Student: The target is a surface-adhesin E family protein from Ramlibacter, with this sequence: MKKPVLALCCATMSCAAMASWVRVAEDPEAIAYYDPASVEHTAHVATLWELRDFRRAATSASDRVFRSAKSQTQYDCAAERGRVIVQQPFEGQMGEGRALDAPRIDGDWEAIDPGSARAAVLAQVCGK

The starting binder is a nanobody: EVQLVESGGGLVQAGGSLRLSCVASGINIRSRAMAWYRQPPGNERDWVATIWVVLKFYADSVKGRFTVSRDNAKNTLYLQMNSLEPEDTATYYCWDDKNKIWGQGTLVTVSS

This is the structural model for those sequences.
């Protein structure tokens, strides 16, 4: 990959290549971020990528160790509800390293607690 | 109405094993964080383990000995406790942080 610097630049500028994580909340377990460039609206629903950077390592059922997770989430801006569609753990901090390939989960829509990390994201993506 | 009902506690000798259950109703636990806490006699409740979708988190004192899991079809959270020590003696509680709901607890006593 040494000579394809221009190809690397094109690859790094692809829609899927770069996330600019914006910090939205922190608690004793993790720091929460979202990627503003990933936000897409369809009617009253925002779909985006979020990241939780864990202070304490997690494991999966396979006993691999994970230090962060990216989640594709949806927010219903009208009803002020949210859900997780995909959770993808990563072995490194900040979404780095090997990922666990996890199936799409399509979680249930749930009310958003005031003061939570999800409430901070809702405010950012729904203009509330 | 959301309810969490723990069961499976009892008296067990040190080195033994026990599996706790928490049956949830009024919520679906598959896509949210669920936790186990324990309250030793005369002490505050301490966090034990959390399961969040596919990820599991453990307190240092139980790592390698306890396993949290769930059965989505039964809407039931489990805590498998192995290599029990007298220090594990406590009332164990299931917790839904979303709704701020505790179960009634199940007592685990580990004898020497």
């Amino acid at each position: 990959m040494k000579k394809p610097v221009l190809a690397l630049c094109c690859a790094t500028m692809s829609c899927a290549a770069m996330a600019s994580w914006v910090r939205v909340a922190e608690d004793p377990e993790a720091i929460a971020y979202y990627d503003p460039a990933s936000v897409e609206h369809t009617a009253h629903v925002a779909t985006l990528w979020e990241l939780r950077d864990f202070r304490r390592a997690a494991t999966s059922a396979s006993d691999r160790v994970f230090r962060s997770a990216k989640s594709q989430t949806q927010y219903d801006c009208a009803a002020e509800r949210g859900r997780v569609i995909v959770q993808q753990p990563f072995e490194g901090q900040m979404g780095e390293g090997r990922a666990l390939d996890a199936p799409r989960i399509d979680g249930d829509w749930e009310a958003i607690d005031p003061g939570s990390a999800r409430a901070a994201v809702l405010a950012q993506v729904c203009g509330k | 109405e959301v309810q969490l009902v723990e069961s499976g506690g009892g008296l067990v000798q040190a080195g033994g094993s026990l599996r706790l259950s928490c049956v949830a109703s009024g919520i679906n636990i598959r896509s949210r964080a669920m936790a186990w806490y324990r309250q030793p006699p005369g002490n505050e409740r301490d966090w034990v383990a959390t399961i969040w979708v596919v990820l599991k988190f453990y307190a240092d004192s139980v790592k390698g000995r306890f396993t949290v899991s769930r059965d989505n079809a039964k809407n039931t959270l489990y805590l498998q406790m192995n290599s029990l020590e007298p220090e594990d003696t406590a009332t164990y509680y299931c917790w839904d942080d979303k709704n701020k709901i505790w179960g009634q607890g199940t007592l685990v006593t580990v004898s020497s």

Where is the site, and how are variants judged?

Tutor: The site is mostly strands and loops, including target Phe54, Gln87 and Asp108. Every structure and binding verdict here comes from computation, with no experiment behind it. Each variant is made from, and compared with, the best design so far, the incumbent. Numbering is sequential along each chain, not an antibody scheme.

Student: After V54L+F57L, how well is the nanobody expected to bind?

Tutor: It is predicted to bind far less well than before. In the binder's CDR2 loop, Val54 rests on target Pro89 and forms a backbone hydrogen bond to target Gln87, while Phe57 lies against target Phe54 and Ala58. The variant has no reliable placement, and the two replacements cannot be judged separately.

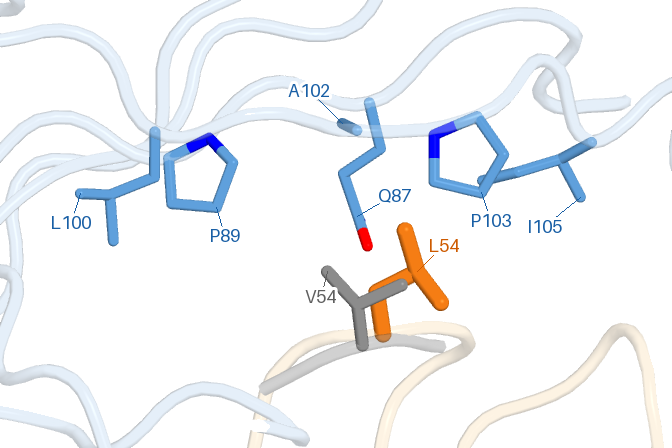
V54L near target Gln87 and Pro89, with the old side chain gray, the new one orange and target residues blue. Only one of the repeated predictions is pictured each time, with dashes for its possible hydrogen bonds; the text counts only contacts that most of the models share.

Student: Is F57L alone predicted to give the better binder?

Tutor: No, it is predicted far worse, again without a dependable pose. Leucine stays hydrophobic, but this version of the binder seems to need the broad ring against target Phe54 and Ala58.

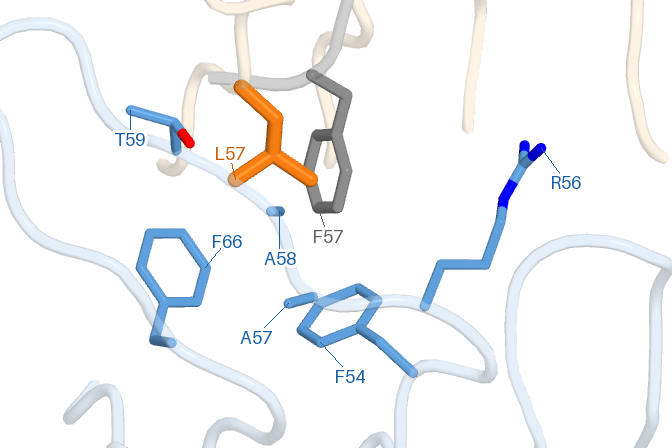
F57L beside target Phe54, Ala58 and Phe66.

Student: What is the impact of R32E+F57I+A59E on binding strength?

Tutor: Predicted strength drops sharply, and no clear binding mode emerges. Binder Arg32 normally forms a salt bridge with target Glu110, which glutamate could repel. The binder also loses its Phe57 ring, while its Ala59 has no steady contact to lose. No single replacement can be blamed.

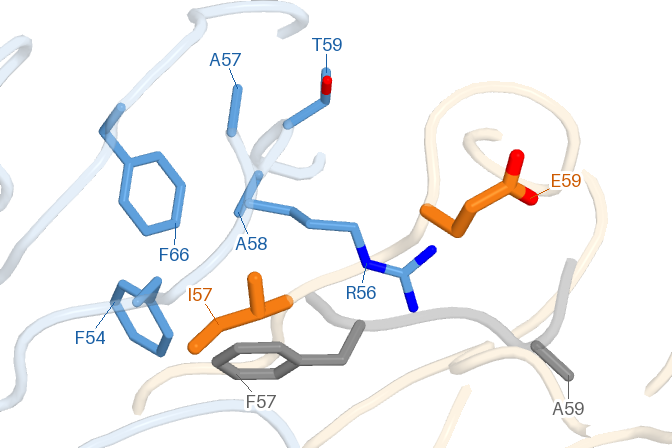
F57I and A59E with target Phe54, Arg56 and Ala58.

Student: True or false: F57V would cost the binder some binding.

Tutor: True, a large loss is predicted. The complex becomes uncertain, perhaps because valine is too short to cover target Phe54 and Ala58 as phenylalanine does.

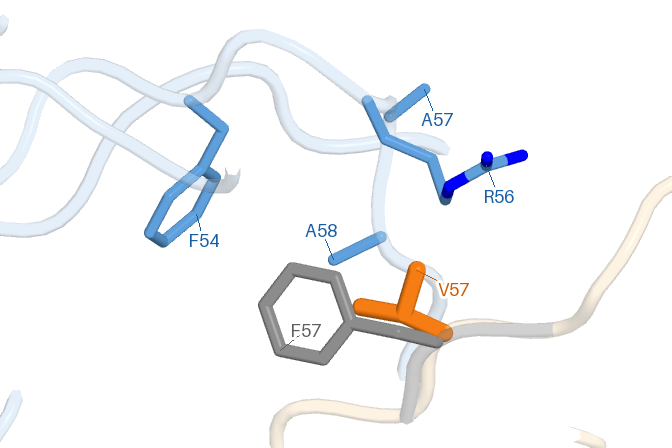
F57V, laid onto the earlier design's pose, near target Phe54 and Ala58.

Student: Would F57Q count as affinity maturation?

Tutor: No, it severely erodes predicted affinity and leaves no trustworthy pose. A polar amide is presumably a poor substitute for a ring against the nonpolar side chains of target Phe54 and Ala58.

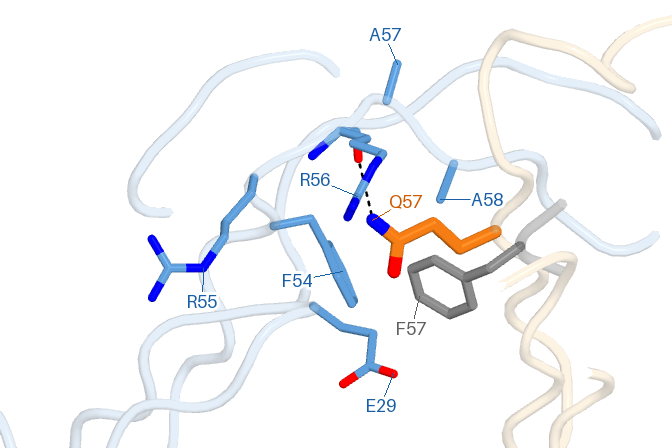
F57Q among target Glu29, Phe54 and Ala58.

Student: Would R32S outcompete the incumbent?

Tutor: No, it is expected to lose. Serine has neither the charge nor the reach for arginine's salt bridge to target Glu110. The binder's placement becomes doubtful, suggesting that this CDR1 charge helps anchor it.

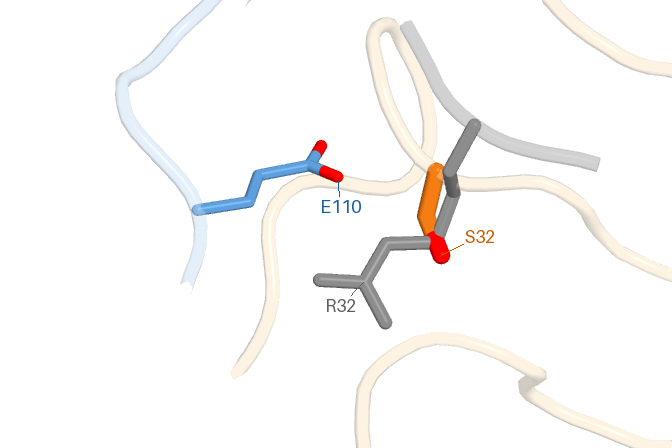
R32S opposite target Glu110.

Student: How well does the binder do after W52Y+V53L?

Tutor: It is predicted to bind better, and this becomes the incumbent. Binder Trp52 leans on target Arg52 and Phe54, whereas tyrosine only grazes target Val84 and Gln87. Binder Leu53 keeps valine's contacts with target Gln87 and Ile105 and adds Val84, so its extra carbon may fill that patch better. Elsewhere, binder Ser31 gains a hydrogen bond to the target Asp108 backbone, and CDR2 reaches target Pro103 and Ala69. The credit belongs to the pair.

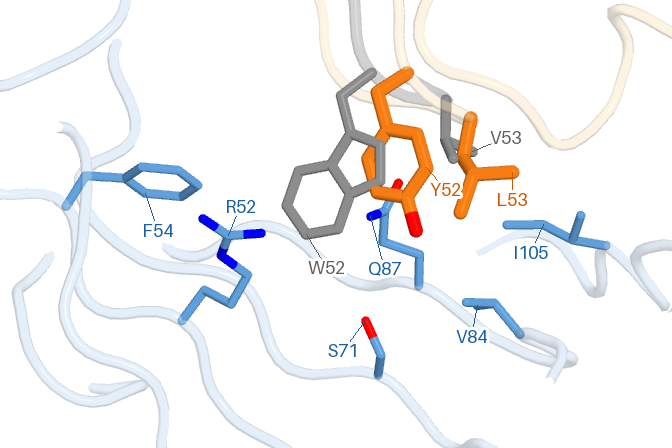
V53L and W52Y with target Arg52, Val84, Gln87 and Ile105.

Student: Is V54I+L55I+K56L predicted to be the better binder?

Tutor: Yes, predicted better, and all three are kept. Binder Ile54 preserves valine's contacts. Binder Ile55 stays on target Phe66 and Gln87, trading Ala69 and Pro89 for Phe54. Where the incumbent's Lys56 only brushes the surface, Leu56 settles against target Thr59 and Ser60, with a backbone-to-backbone hydrogen bond to Thr59. Binder Tyr58 adds a backbone hydrogen bond to target Arg56. Together, the replacements may seat CDR2 more closely.

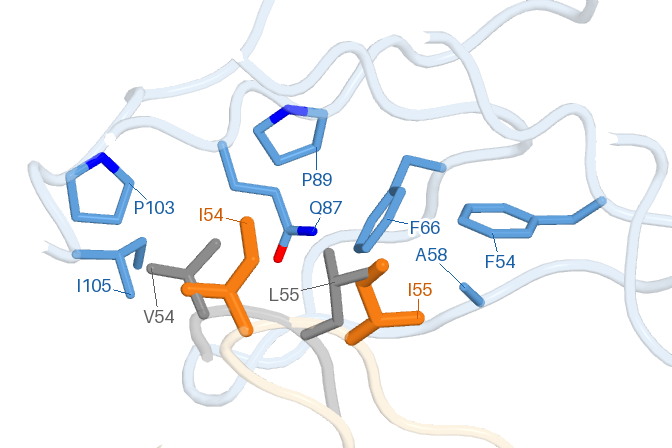
V54I and L55I against target Phe54, Phe66, Gln87 and Pro89.

Student: How does N28S+I54V+I55L affect binding strength?

Tutor: Predicted strength is about the same, so the incumbent stays. Binder Ser28 keeps asparagine's hydrogen bond to target Asp108, and Val54 gives up only target Pro103. Binder Leu55 exchanges target Phe66 for Ala58, Ala69 and Pro89. These similar side chains seem tolerated, though opposing effects could cancel.

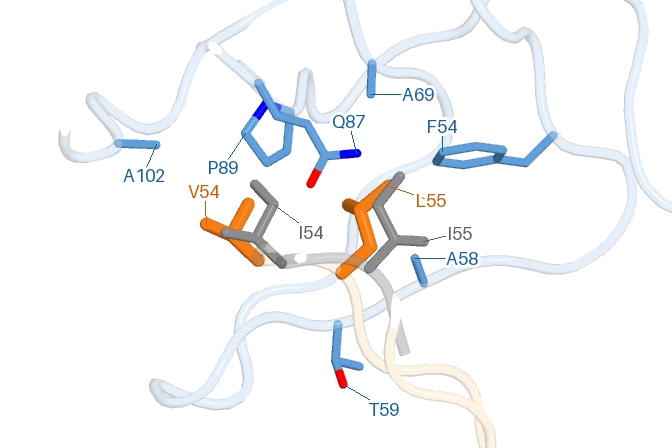
I54V and I55L near target Phe54, Ala69, Gln87 and Pro89.

Student: True or false: R32Q+L53S+I55T+F57Y would cost some binding.

Tutor: True, the predicted loss is large, with no convincing pose. The binder gives up its charge facing target Glu110, puts small polar groups where it covers target Val84 and Phe66, and adds a hydroxyl to its ring at 57. Any of these could contribute.

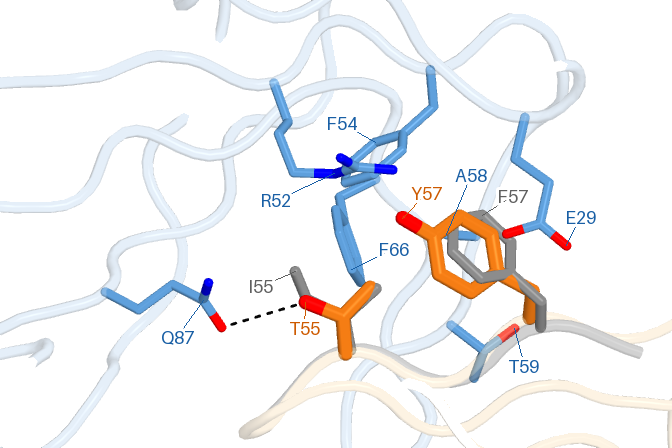
F57Y and I55T with target Glu29, Phe54, Phe66 and Gln87.

Student: Would K98W be an affinity-maturing replacement?

Tutor: No, it erodes predicted affinity here. In the binder's CDR3, Lys98 forms a salt bridge with target Asp113 and a hydrogen bond to the target Ala111 backbone. Tryptophan instead lies against target Arg118, which in this setting apparently does not repay the lost polar contacts.

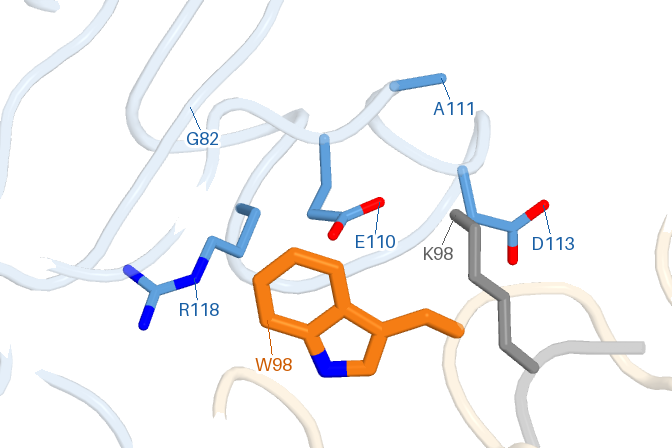
K98W near target Ala111, Asp113 and Arg118.

Student: Would R30Y+A59D outcompete the incumbent?

Tutor: No, the prediction is that it would lose. Binder Arg30 pairs with target Asp108 and donates hydrogen bonds to the backbone of target Ile105 and Asp106, while tyrosine merely rests on Ile105. Binder position 59 hardly meets target Arg56 either way, so losing the arginine is the likelier cause, though it is not isolated.

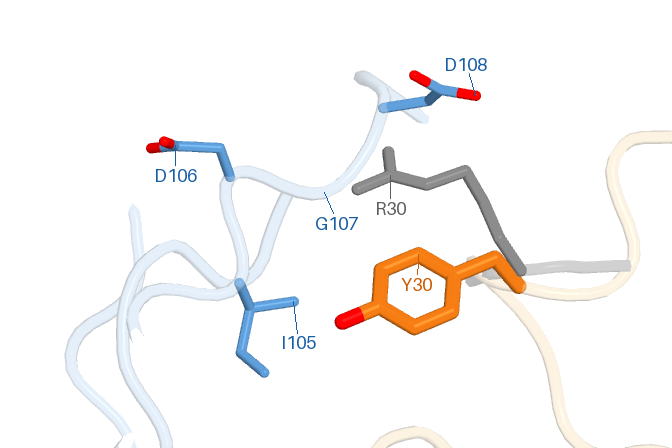
R30Y alongside target Ile105, Asp106 and Asp108.

Student: After D97K, how well is the nanobody expected to bind?

Tutor: It is predicted to bind better than before, making this the incumbent. Binder Asp97 has no lasting target contact, whereas lysine forms a salt bridge with target Glu29. A long, positive side chain appears to reach an acid that a short, negative one cannot use.

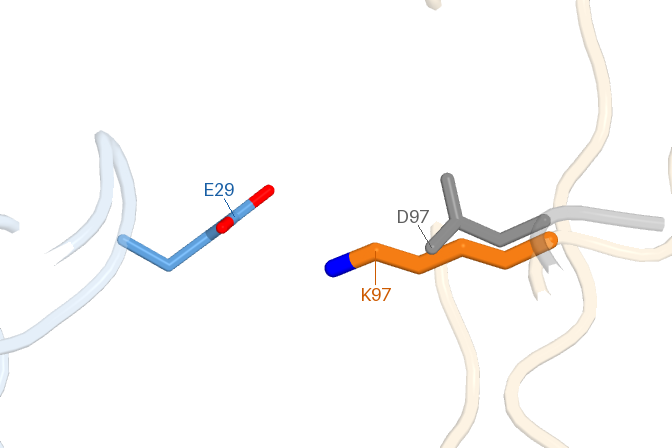
D97K facing target Glu29.

Student: Is N28Y+R32G+L53I+I55L predicted to bind better?

Tutor: No, predicted worse. Binder Tyr28 loses the hydrogen bond to target Asp108, and Gly32 loses the salt bridge to target Glu110. Binder Ile53 keeps leucine's partners, and Leu55 still meets target Phe54 and Gln87, so the CDR1 losses are the more plausible explanation.

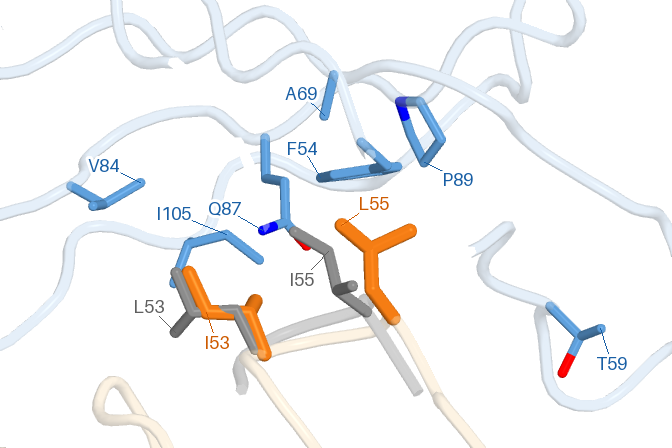
I55L and L53I with target Phe54, Val84, Gln87 and Ile105.

Student: What does S31R+I55M do to binding strength?

Tutor: Computed strength falls steeply, and the binder finds no settled position. Arginine may crowd the spot where binder Ser31 bonds to the target Asp108 backbone, or flexible methionine may fit target Phe54 and Phe66 less well than isoleucine.

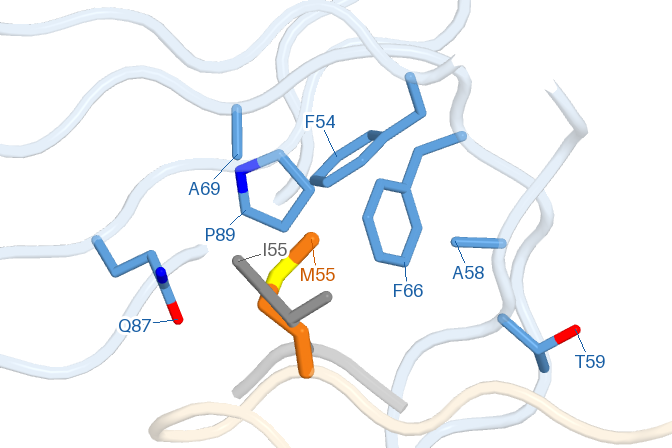
I55M among target Phe54, Phe66 and Gln87.

Student: True or false: N28S+A33S+F57L+K98W would cost some binding.

Tutor: False; it is predicted to gain binding, and all four carry forward. Binder Leu57 holds target Phe54 and Ala58, trading Arg56 and Ala57 for Glu29, to which binder Thr50 now hydrogen-bonds. Binder Trp98 gives up lysine's polar bonds but spreads across target Glu110, Asp113 and Arg118. Binder Ser28 only skims target Asp108, losing the hydrogen bond, and position 33 makes no steady contact before or after.

F57L and K98W each hurt alone in earlier incumbents, so their surroundings seem to matter. The contacts do not reveal which change makes them acceptable.

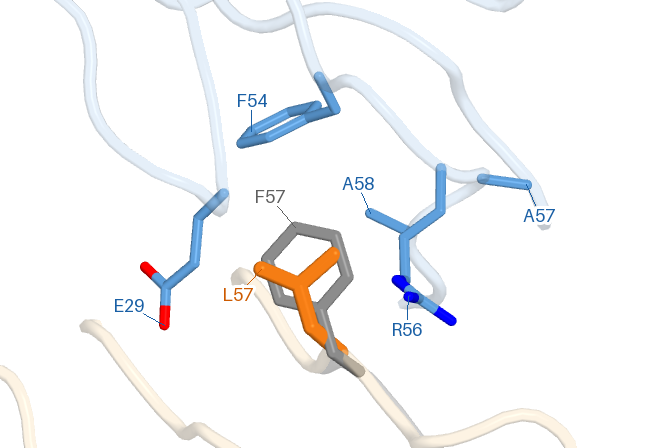
F57L beside target Glu29, Phe54 and Ala58.

Student: Would R30H+R32Y+L53Y+K97H mature affinity?

Tutor: No, modelled affinity erodes badly. Binder His30 and Tyr32 lose the salt bridges to target Asp108 and Glu110. Binder His97 touches target Asp27, where lysine bridges both Asp27 and Glu29, and binder Tyr53 lets go of target Gln87. Histidine is mostly neutral, so removing three positive charges plausibly explains much of the drop.

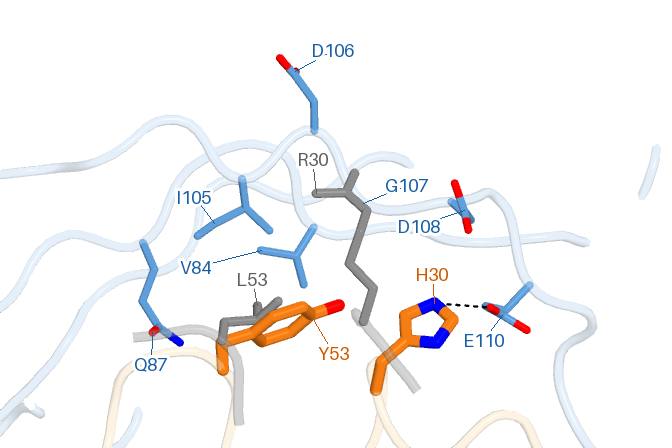
L53Y and R30H near target Val84, Ile105 and Asp108.

Student: Would R30A+S31Y+R32N+L53R outcompete the incumbent?

Tutor: No, it is expected to lose by a wide margin, with no credible pose. The binder loses both arginines facing target Asp108 and Glu110, swaps compact Ser31 for a ring, and brings a charge to hydrophobic target Val84 and Ile105. Their separate costs are unknown.

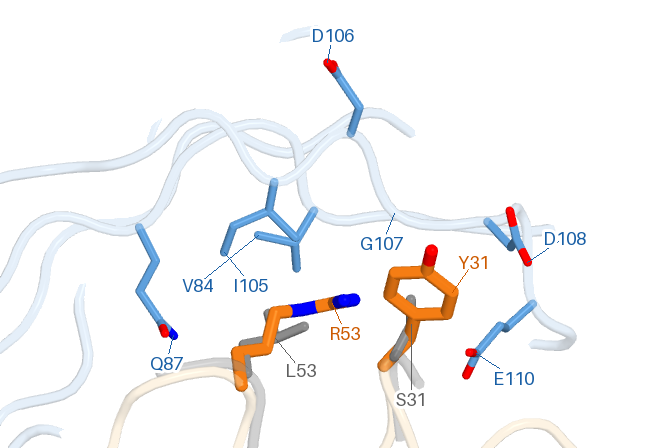
L53R and S31Y with target Val84, Ile105, Asp108 and Glu110.

Student: Which design is best overall?

Tutor: The one carrying N28S+A33S+W52Y+V53L+V54I+L55I+K56L+F57L+D97K+K98W. It has a confidently modelled interface and is predicted to bind far better than the start. Its sequence is: EVQLVESGGGLVQAGGSLRLSCVASGISIRSRSMAWYRQPPGNERDWVATIYLIILLYADSVKGRFTVSRDNAKNTLYLQMNSLEPEDTATYYCWDKWNKIWGQGTLVTVSS

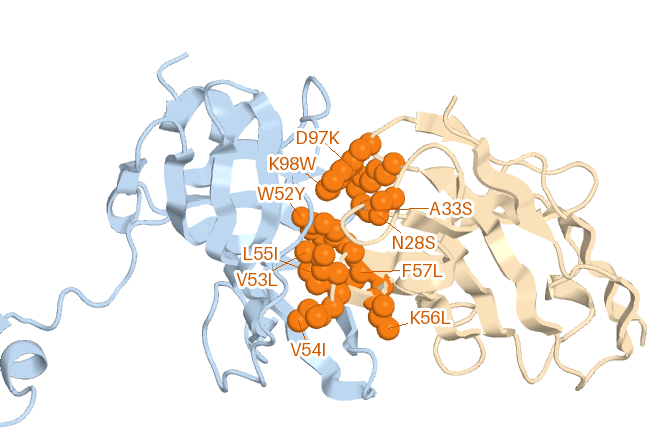
The whole final complex, target pale blue and binder pale orange, with side chains that differ from the start as orange spheres.

Student: What does this target want from a binder?

Tutor: The predictions favor a hydrophobic CDR2 flanked by positive charges. Binder positions 53 to 55 suit branched aliphatic side chains over target Val84, Ile105, Gln87, Pro89 and Phe54, while binder Leu56 pairs its backbone with target Thr59. Binder Arg30 and Arg32 meet target Asp108 and Glu110, with small Ser31 between the arginines, and binder Lys97 meets target Asp27 and Glu29. In the binder's framework, Trp47 and Asp60 hold target Arg56.

Binder position 57 favors a nonpolar side chain against target Phe54 and Ala58, but leucine there, like tryptophan at 98, succeeds only in the final combination. The predictions argue against removing the CDR1 arginines, against combinations that make binder positions 53 or 55 polar, and against assuming that a replacement behaves alike in every background.